# Review of nanobody edits against Natrialba cytidine deaminase

The target was cytidine deaminase from Natrialba: MTDPNDDLLEAAREIQSAAHVPYSEYRVGAAIETESGEVFVGCNIENANFSNSLHAEEVAIAEAVKNGHREFVRIAVSSGRRDGVTPCGMCRQTLSEFCKPDLEVICDEGESEEPSVYTLGELLPDTISQETLE

The starting nanobody, numbered sequentially along its chain, was: EVQLAESGGGLVEPGGSLRLSCAASGRAANALRKGWGRQAPGKQRELVATILLFGRAEYVDSVKGRFTISRDNAKNTVYLQMNSLKPEDTAVYYCNAVTYGRGSEEYDSWGQGTQVTVSS

Structure prediction before any mutation:
Amino acid sequence: MTDPNDDLLEAAREIQSAAHVPYSEYRVGAAIETESGEVFVGCNIENANFSNSLHAEEVAIAEAVKNGHREFVRIAVSSGRRDGVTPCGMCRQTLSEFCKPDLEVICDEGESEEPSVYTLGELLPDTISQETLE
Amino acid sequence: EVQLAESGGGLVEPGGSLRLSCAASGRAANALRKGWGRQAPGKQRELVATILLFGRAEYVDSVKGRFTISRDNAKNTVYLQMNSLKPEDTAVYYCNAVTYGRGSEEYDSWGQGTQVTVSS
Repeated sequence: MTDPNDDLLEAAREIQSAAHVPYSEYRVGAAIETESGEVFVGCNIENANFSNSLHAEEVAIAEAVKNGHREFVRIAVSSGRRDGVTPCGMCRQTLSEFCKPDLEVICDEGESEEPSVYTLGELLPDTISQETLE
Repeated sequence: EVQLAESGGGLVEPGGSLRLSCAASGRAANALRKGWGRQAPGKQRELVATILLFGRAEYVDSVKGRFTISRDNAKNTVYLQMNSLKPEDTAVYYCNAVTYGRGSEEYDSWGQGTQVTVSS
């Protein structure tokens, strides 16, 4: 039996090679899986003004939304330079616009390590979560 | 809705080659894992080859080195190149797509099948 988390993470790793990162060479890939089982991928696109750069997670969800999807079950994120990358605060907020707190967030720890798996709710800040979860 | 349409089957002599194609539509078009299975007369269907979105492939031992699975994501098509065919490869070949639900529940979808017959 294959592990869907490992398969999705592989897609996130592979799409990194398409990243446009001439300034930092910091490649990030993301793969998001819809409730219907369809997968959409994204990679980061750097700008010389870094505040205008596009994040891999946002590119992935934008592609899914463009194709009519609003319900998601998993997202995988991988960086070629940094172990344990999680979505940044801005990306978590974008994900929360479309995704329930139970969205699985699969983070690459390196090819020889098991990935870290969180829920989106776990990555949201503060202790009020039981009251506002779901 | 899931649709998988196979083509390319036929009659071939031992040692020959065939190339199977599978057009995927609906949910199957963007499925993360696709593949081919086969069912010989009187046997259960078995997966023969699988392929992930970006091309990593896995094969059963009986076909390694003879069969090659590939996918063209722009055309939503999966191929199985079958070389050095043997009478034991005679079967109906089915295209497969795998999707997952919440909690990693696995769902398989299968096409209608295409007959491959290897005989002298």

All structures and effects on binding described here were computed, and none was measured.

## 1. R56→K

The edit R56→K, in the binder's CDR2, left predicted binding about unchanged. Arginine had formed a salt bridge with target E10, on a helix. Lysine still lay against E10 but without the bridge, and binder N30 lost its hydrogen bond to target E38. Neither bond seemed essential in this setting, and the starting design remained the running best.

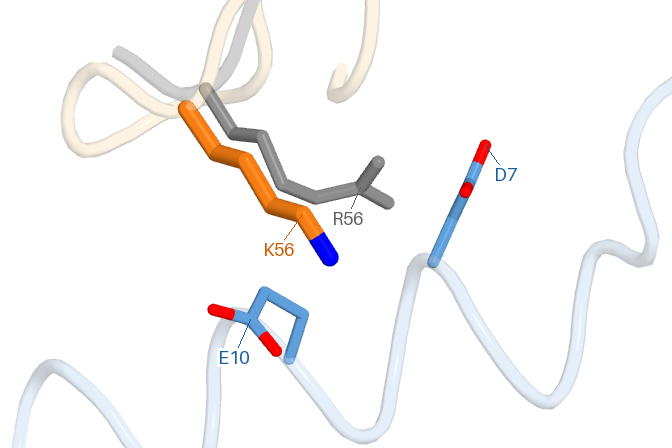
R56→K is shown near target D7 and E10, with the old side chain in gray, the new one in orange and target residues in blue. These views use one predicted model apiece and draw its polar contacts as dashes; a bond that most other predictions lack is treated as absent in the text.

## 2. F54→D

With F54→D in CDR2, computed binding went down sharply. The phenylalanine ring had covered target A11, E14, I15 and V41, a largely nonpolar patch where helix meets strand. The candidate could not be placed reliably on the target, probably because a small, charged side chain left that patch bare and was costly to bury.

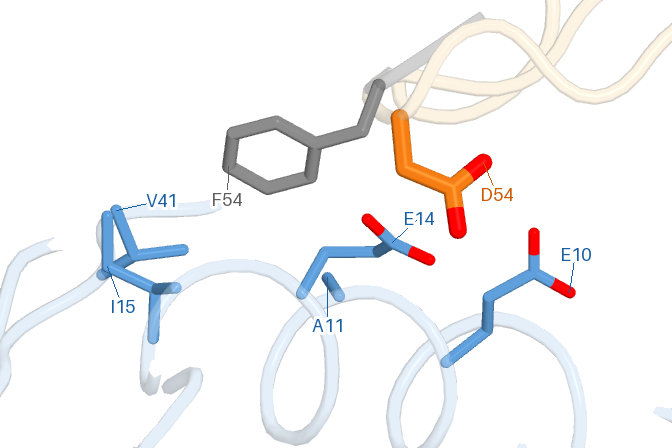
F54→D is laid onto the earlier design's pose, beside target E10, A11, E14, I15 and V41.

## 3. L52→P

L52→P, also in CDR2, brought a large predicted loss. Leucine had rested against target D7 and E10, whereas the proline candidate had no dependable binding geometry. Proline restricts the backbone and lacks an amide hydrogen, so it may have distorted the loop that presents binder F54.

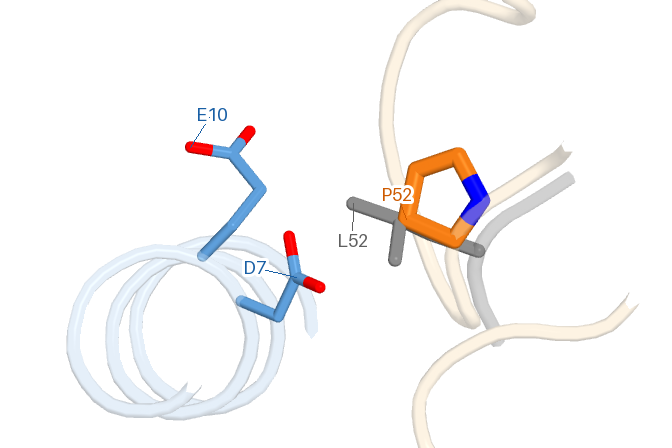
L52→P is shown with target D7 and E10.

## 4. Y100→P

The CDR3 edit Y100→P made the nanobody far less likely to bind, by the model. Tyrosine had contacted target P4 and hydrogen-bonded to target T2. No convincing arrangement of the complex emerged with proline. Beyond removing the ring, it plausibly disturbed the neighboring backbone, where binder G101 had bonded to target R74.

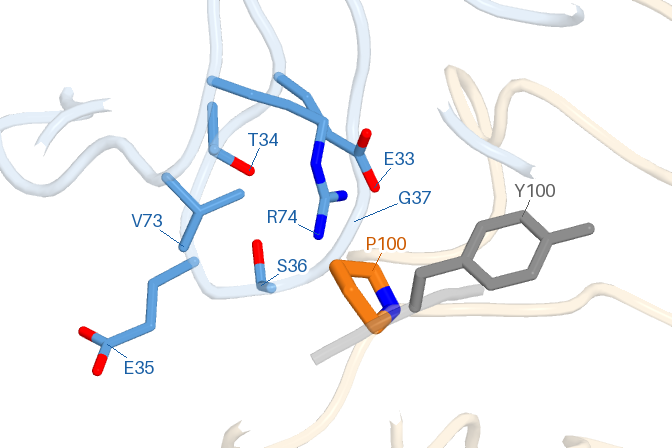
Y100→P appears with target E33, T34, E35, S36, G37, V73 and R74.

## 5. T99→H

With T99→H in CDR3, computed binding went up, and this candidate became the running best. Threonine had sat against target G37, while histidine only grazed target S36 and G37. Elsewhere, binder R27 gained contact with target E38. The histidine's own contacts did not explain the gain, though a small shift in how the loops settled may have contributed.

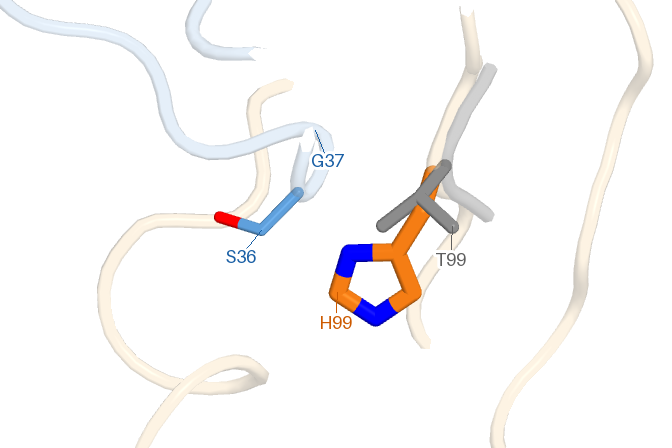
T99→H is shown beside target S36 and G37.

## 6. L52→F

The candidate adding L52→F in CDR2 underperformed the running best in silico. Phenylalanine kept leucine's contacts with target D7 and E10 and also reached A11. Hydrogen bonds appeared from binder Y100 to target D7 and from binder E106 to target T2. These additions did not account for the loss, a reminder that a busier interface need not be a better one.

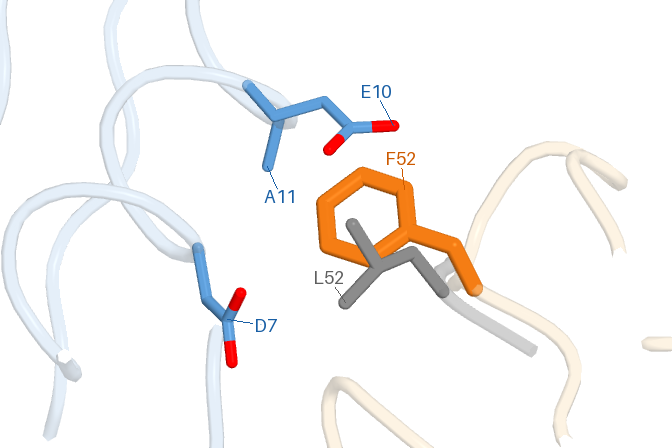
L52→F is drawn with target D7, E10 and A11.

## 7. S104→K

S104→K, in CDR3, produced a predicted gain and joined H99 in the running best. Serine had only brushed target P4 and R74. The longer lysine lay against P4 and formed a salt bridge with the target's E104, suggesting that reach and positive charge suited this acidic spot.

Other binder residues gained contacts too. R27 hydrogen-bonded to the backbone of target S36, H99 settled against target G37, and R102 made a backbone hydrogen bond to target R74.

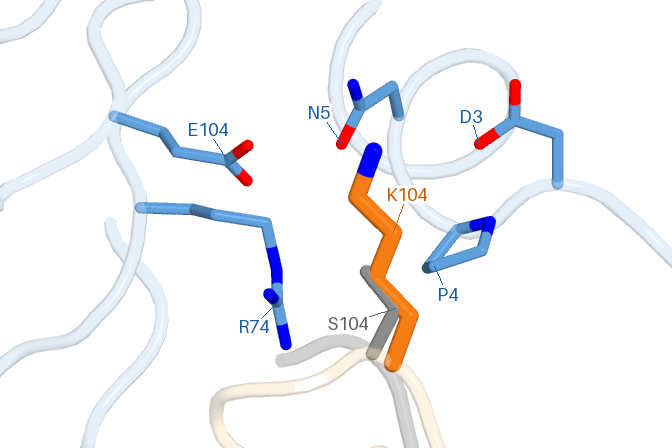
Binder S104→K is shown among target D3, P4, N5, R74 and E104.

## 8. R27→L

After R27→L in CDR1, predicted binding was reduced. Arginine had contacted target S36 and E38 and hydrogen-bonded to the S36 backbone. Leucine kept only the E38 contact, and binder H99 lost its packing against target G37. A nonpolar side chain was probably a poorer neighbor for the glutamate than a positive one.

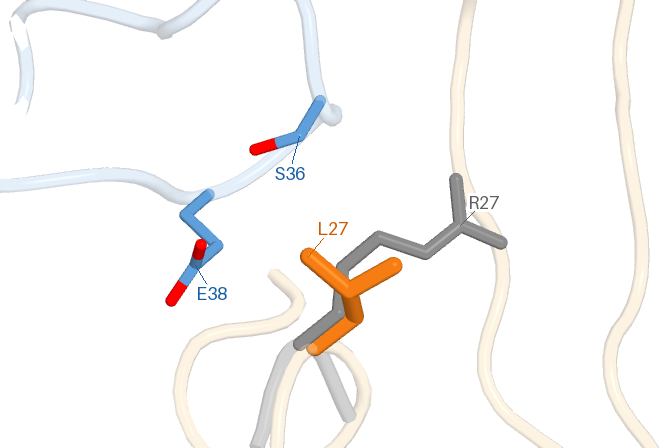
R27→L appears next to target S36 and E38.

## 9. L32→A

The CDR1 edit L32→A made little difference to computed binding and was not carried forward. Leucine had touched target D7, L8 and V39, whereas alanine reached only V39. The extra bulk against the helix apparently contributed little overall.

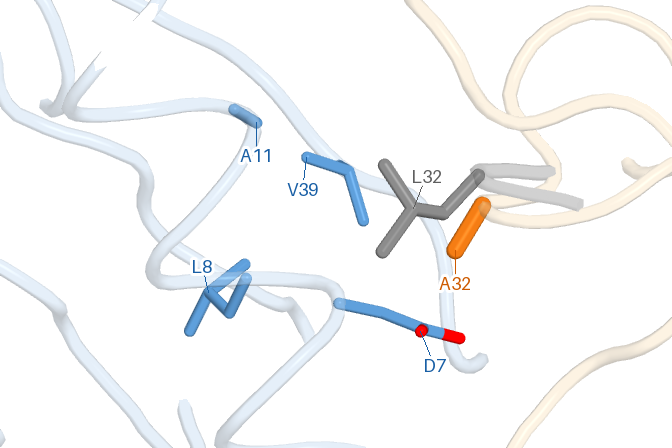
L32→A is shown with target D7, L8, A11 and V39.

## 10. K104→M

K104→M in CDR3 left the candidate less likely to bind, by the model. Methionine preserved the contact with target P4 but could not replace the salt bridge to target E104. Binder R27 also lost its bond to the target S36 backbone, and binder H99 its packing against target G37. Because methionine is similarly long and flexible, the comparison pointed to lysine's charge as the useful feature.

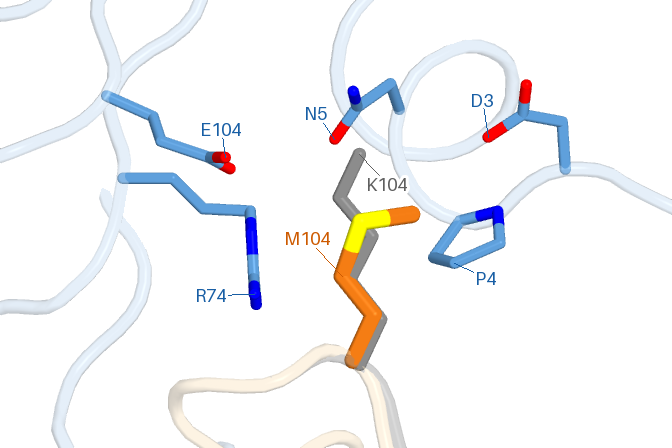
Binder K104→M is drawn with target D3, P4, N5, R74 and E104.

## 11. G26→E

Predicted binding was essentially unchanged by G26→E in CDR1, so the running best kept glycine. Both residues made only glancing contact with target E38. This position seemed too peripheral for an added negative charge to matter, even near an acidic surface.

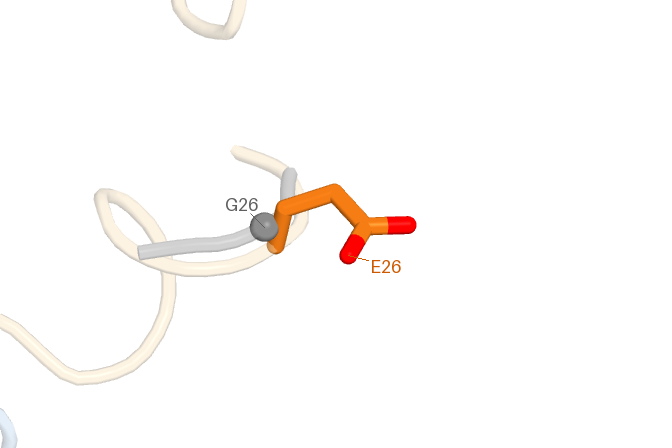
G26→E is shown with no target residue close enough to be drawn.

## 12. L32→Q

With L32→Q in CDR1, computed binding went down. Glutamine kept contact with target D7 and V39 and added a hydrogen bond to the D7 backbone, but no longer reached target L8. Alanine had given up L8 without evident cost, so the likelier problem was a polar amide in partly nonpolar surroundings. The new bond may not have repaid the cost of stripping water from it.

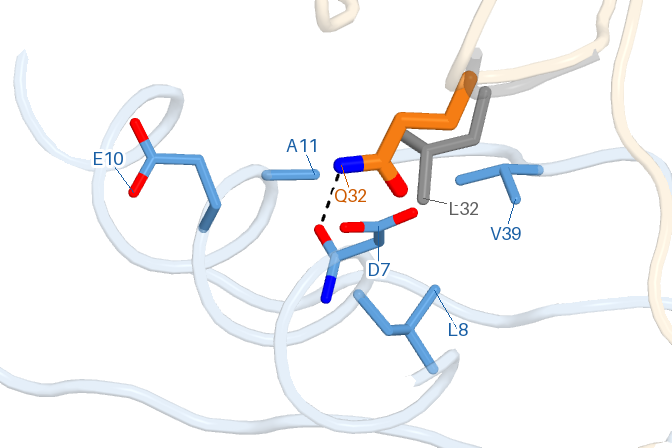
L32→Q appears among target D7, L8, E10, A11 and V39.

## 13. K104→N

The CDR3 edit K104→N resulted in a predicted loss. Asparagine stayed against target P4 and exchanged the salt bridge with target E104 for a hydrogen bond to target R74. Meanwhile, binder R102 lost its backbone bond to R74, and binder H99 loosened from target G37. As with methionine, a neutral side chain appeared unable to stand in for the positive charge.

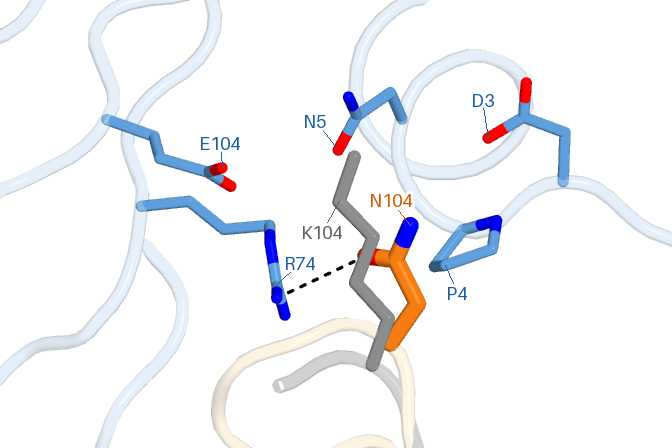
Binder K104→N is shown near target D3, P4, N5, R74 and E104.

## 14. R27→K

The candidate carrying R27→K in CDR1 roughly matched the running best in silico and did not replace it. Lysine retained contact with target E38 but gave up arginine's contact and hydrogen bond with target S36. Leucine had lost those same interactions and fared worse, which suggested that positive charge mattered more here than the bond to S36.

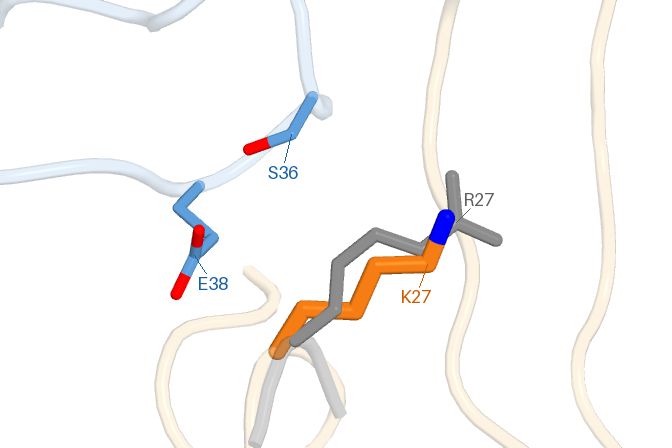
R27→K is drawn beside target S36 and E38.

## 15. Y100→F

After Y100→F in CDR3, computed binding held about steady, and tyrosine was retained. Either ring lay against target P4, and tyrosine's original hydrogen bond to target T2 was already absent from the running best. The hydroxyl therefore looked dispensable, provided the ring and backbone shape were preserved.

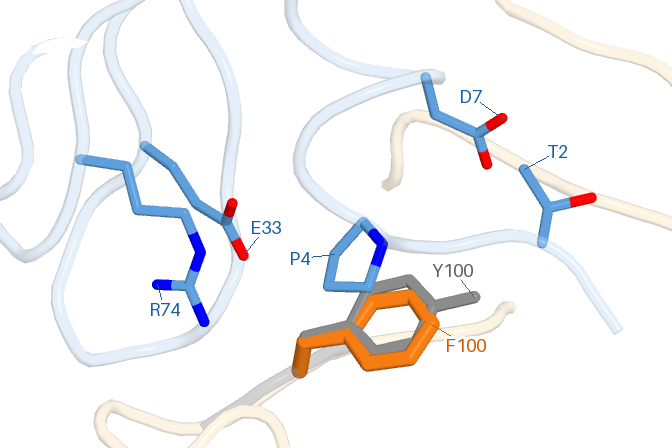
Y100→F is shown with target T2, P4, D7, E33 and R74.

## 16. L52→V

L52→V in CDR2 reduced predicted binding. Leucine in the running best contacted target D7, as did valine, so the contacts offered no explanation. With proline and phenylalanine also disfavored, the position may have depended on leucine's particular size and shape.

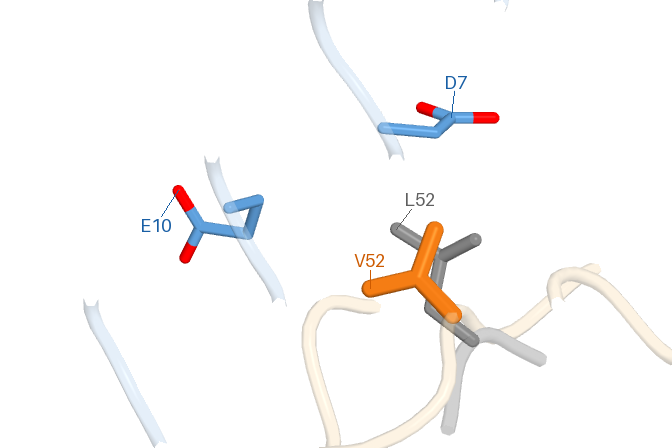
L52→V appears with target D7 and E10.

## 17. L53→P

The CDR2 edit L53→P made binding less likely, by the model. Leucine had only skimmed target A11 and V41, and proline made no consistent contact. Next door, binder F54 lost its contact with V41. Residue 53 thus probably mattered through the loop shape that positioned the neighboring ring.

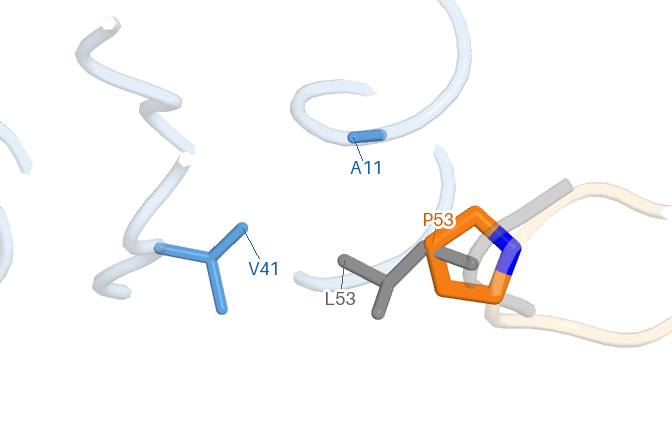
L53→P is shown near target A11 and V41.

## 18. R33→Y

With R33→Y in CDR1, the candidate underperformed in silico. Arginine had formed a salt bridge with target D7, while tyrosine merely rested against it. Losing the charge pair was the most likely cause, since a neutral ring does little to offset a carboxylate.

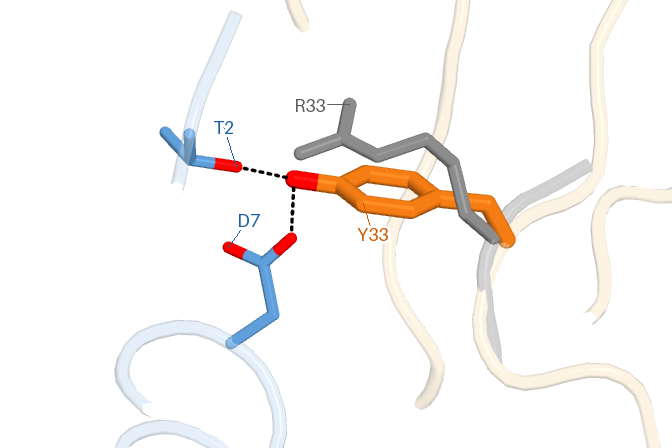
R33→Y is drawn with target T2 and D7.

## The resulting design

The overall best carried T99→H and S104→K: EVQLAESGGGLVEPGGSLRLSCAASGRAANALRKGWGRQAPGKQRELVATILLFGRAEYVDSVKGRFTISRDNAKNTVYLQMNSLKPEDTAVYYCNAVHYGRGKEEYDSWGQGTQVTVSS

Its predicted binding was greatly improved over the start, although the modelled interface was only moderately certain.

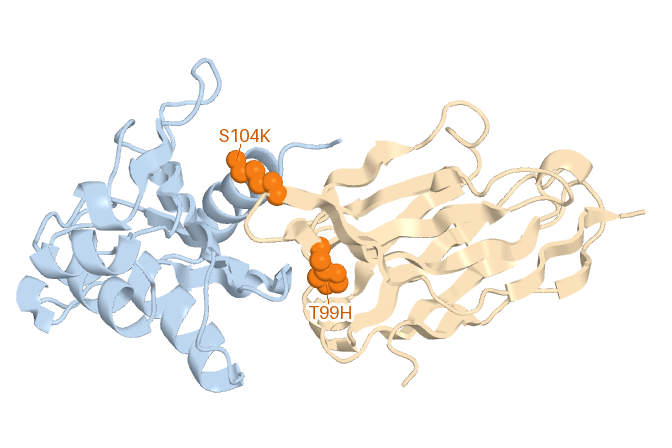
The whole final complex is shown with the target in pale blue, the binder in pale orange and the side chains that differ from the start as orange spheres.

## What this target wants from a binder

The predictions favored positive side chains facing the target's acidic residues. The clearest cases were binder K104 opposite target E104, binder R33 opposite target D7, and arginine or lysine at binder position 27 near target E38. Binder position 56, beside target E10, also accepted either arginine or lysine.

They also favored nonpolar packing, with binder F54 over target A11, I15 and V41, leucine at binder position 52 against the helix, and tyrosine or phenylalanine at binder position 100 against target P4. Leucine or alanine served at binder position 32, and histidine was preferred to threonine at 99 for unclear reasons.

Binder N30, G101 and R102 were never edited, so their importance remained untested. In the model, N30 bonded to target E38 and the V39 backbone, G101 and R102 made backbone bonds to target R74, and R102 paired with target E35 and D102.

The predictions disfavored proline at binder positions 52, 53 and 100, aspartate at 54, glutamine at 32, phenylalanine or valine at 52, and every neutral replacement tried at 27, 33 and 104.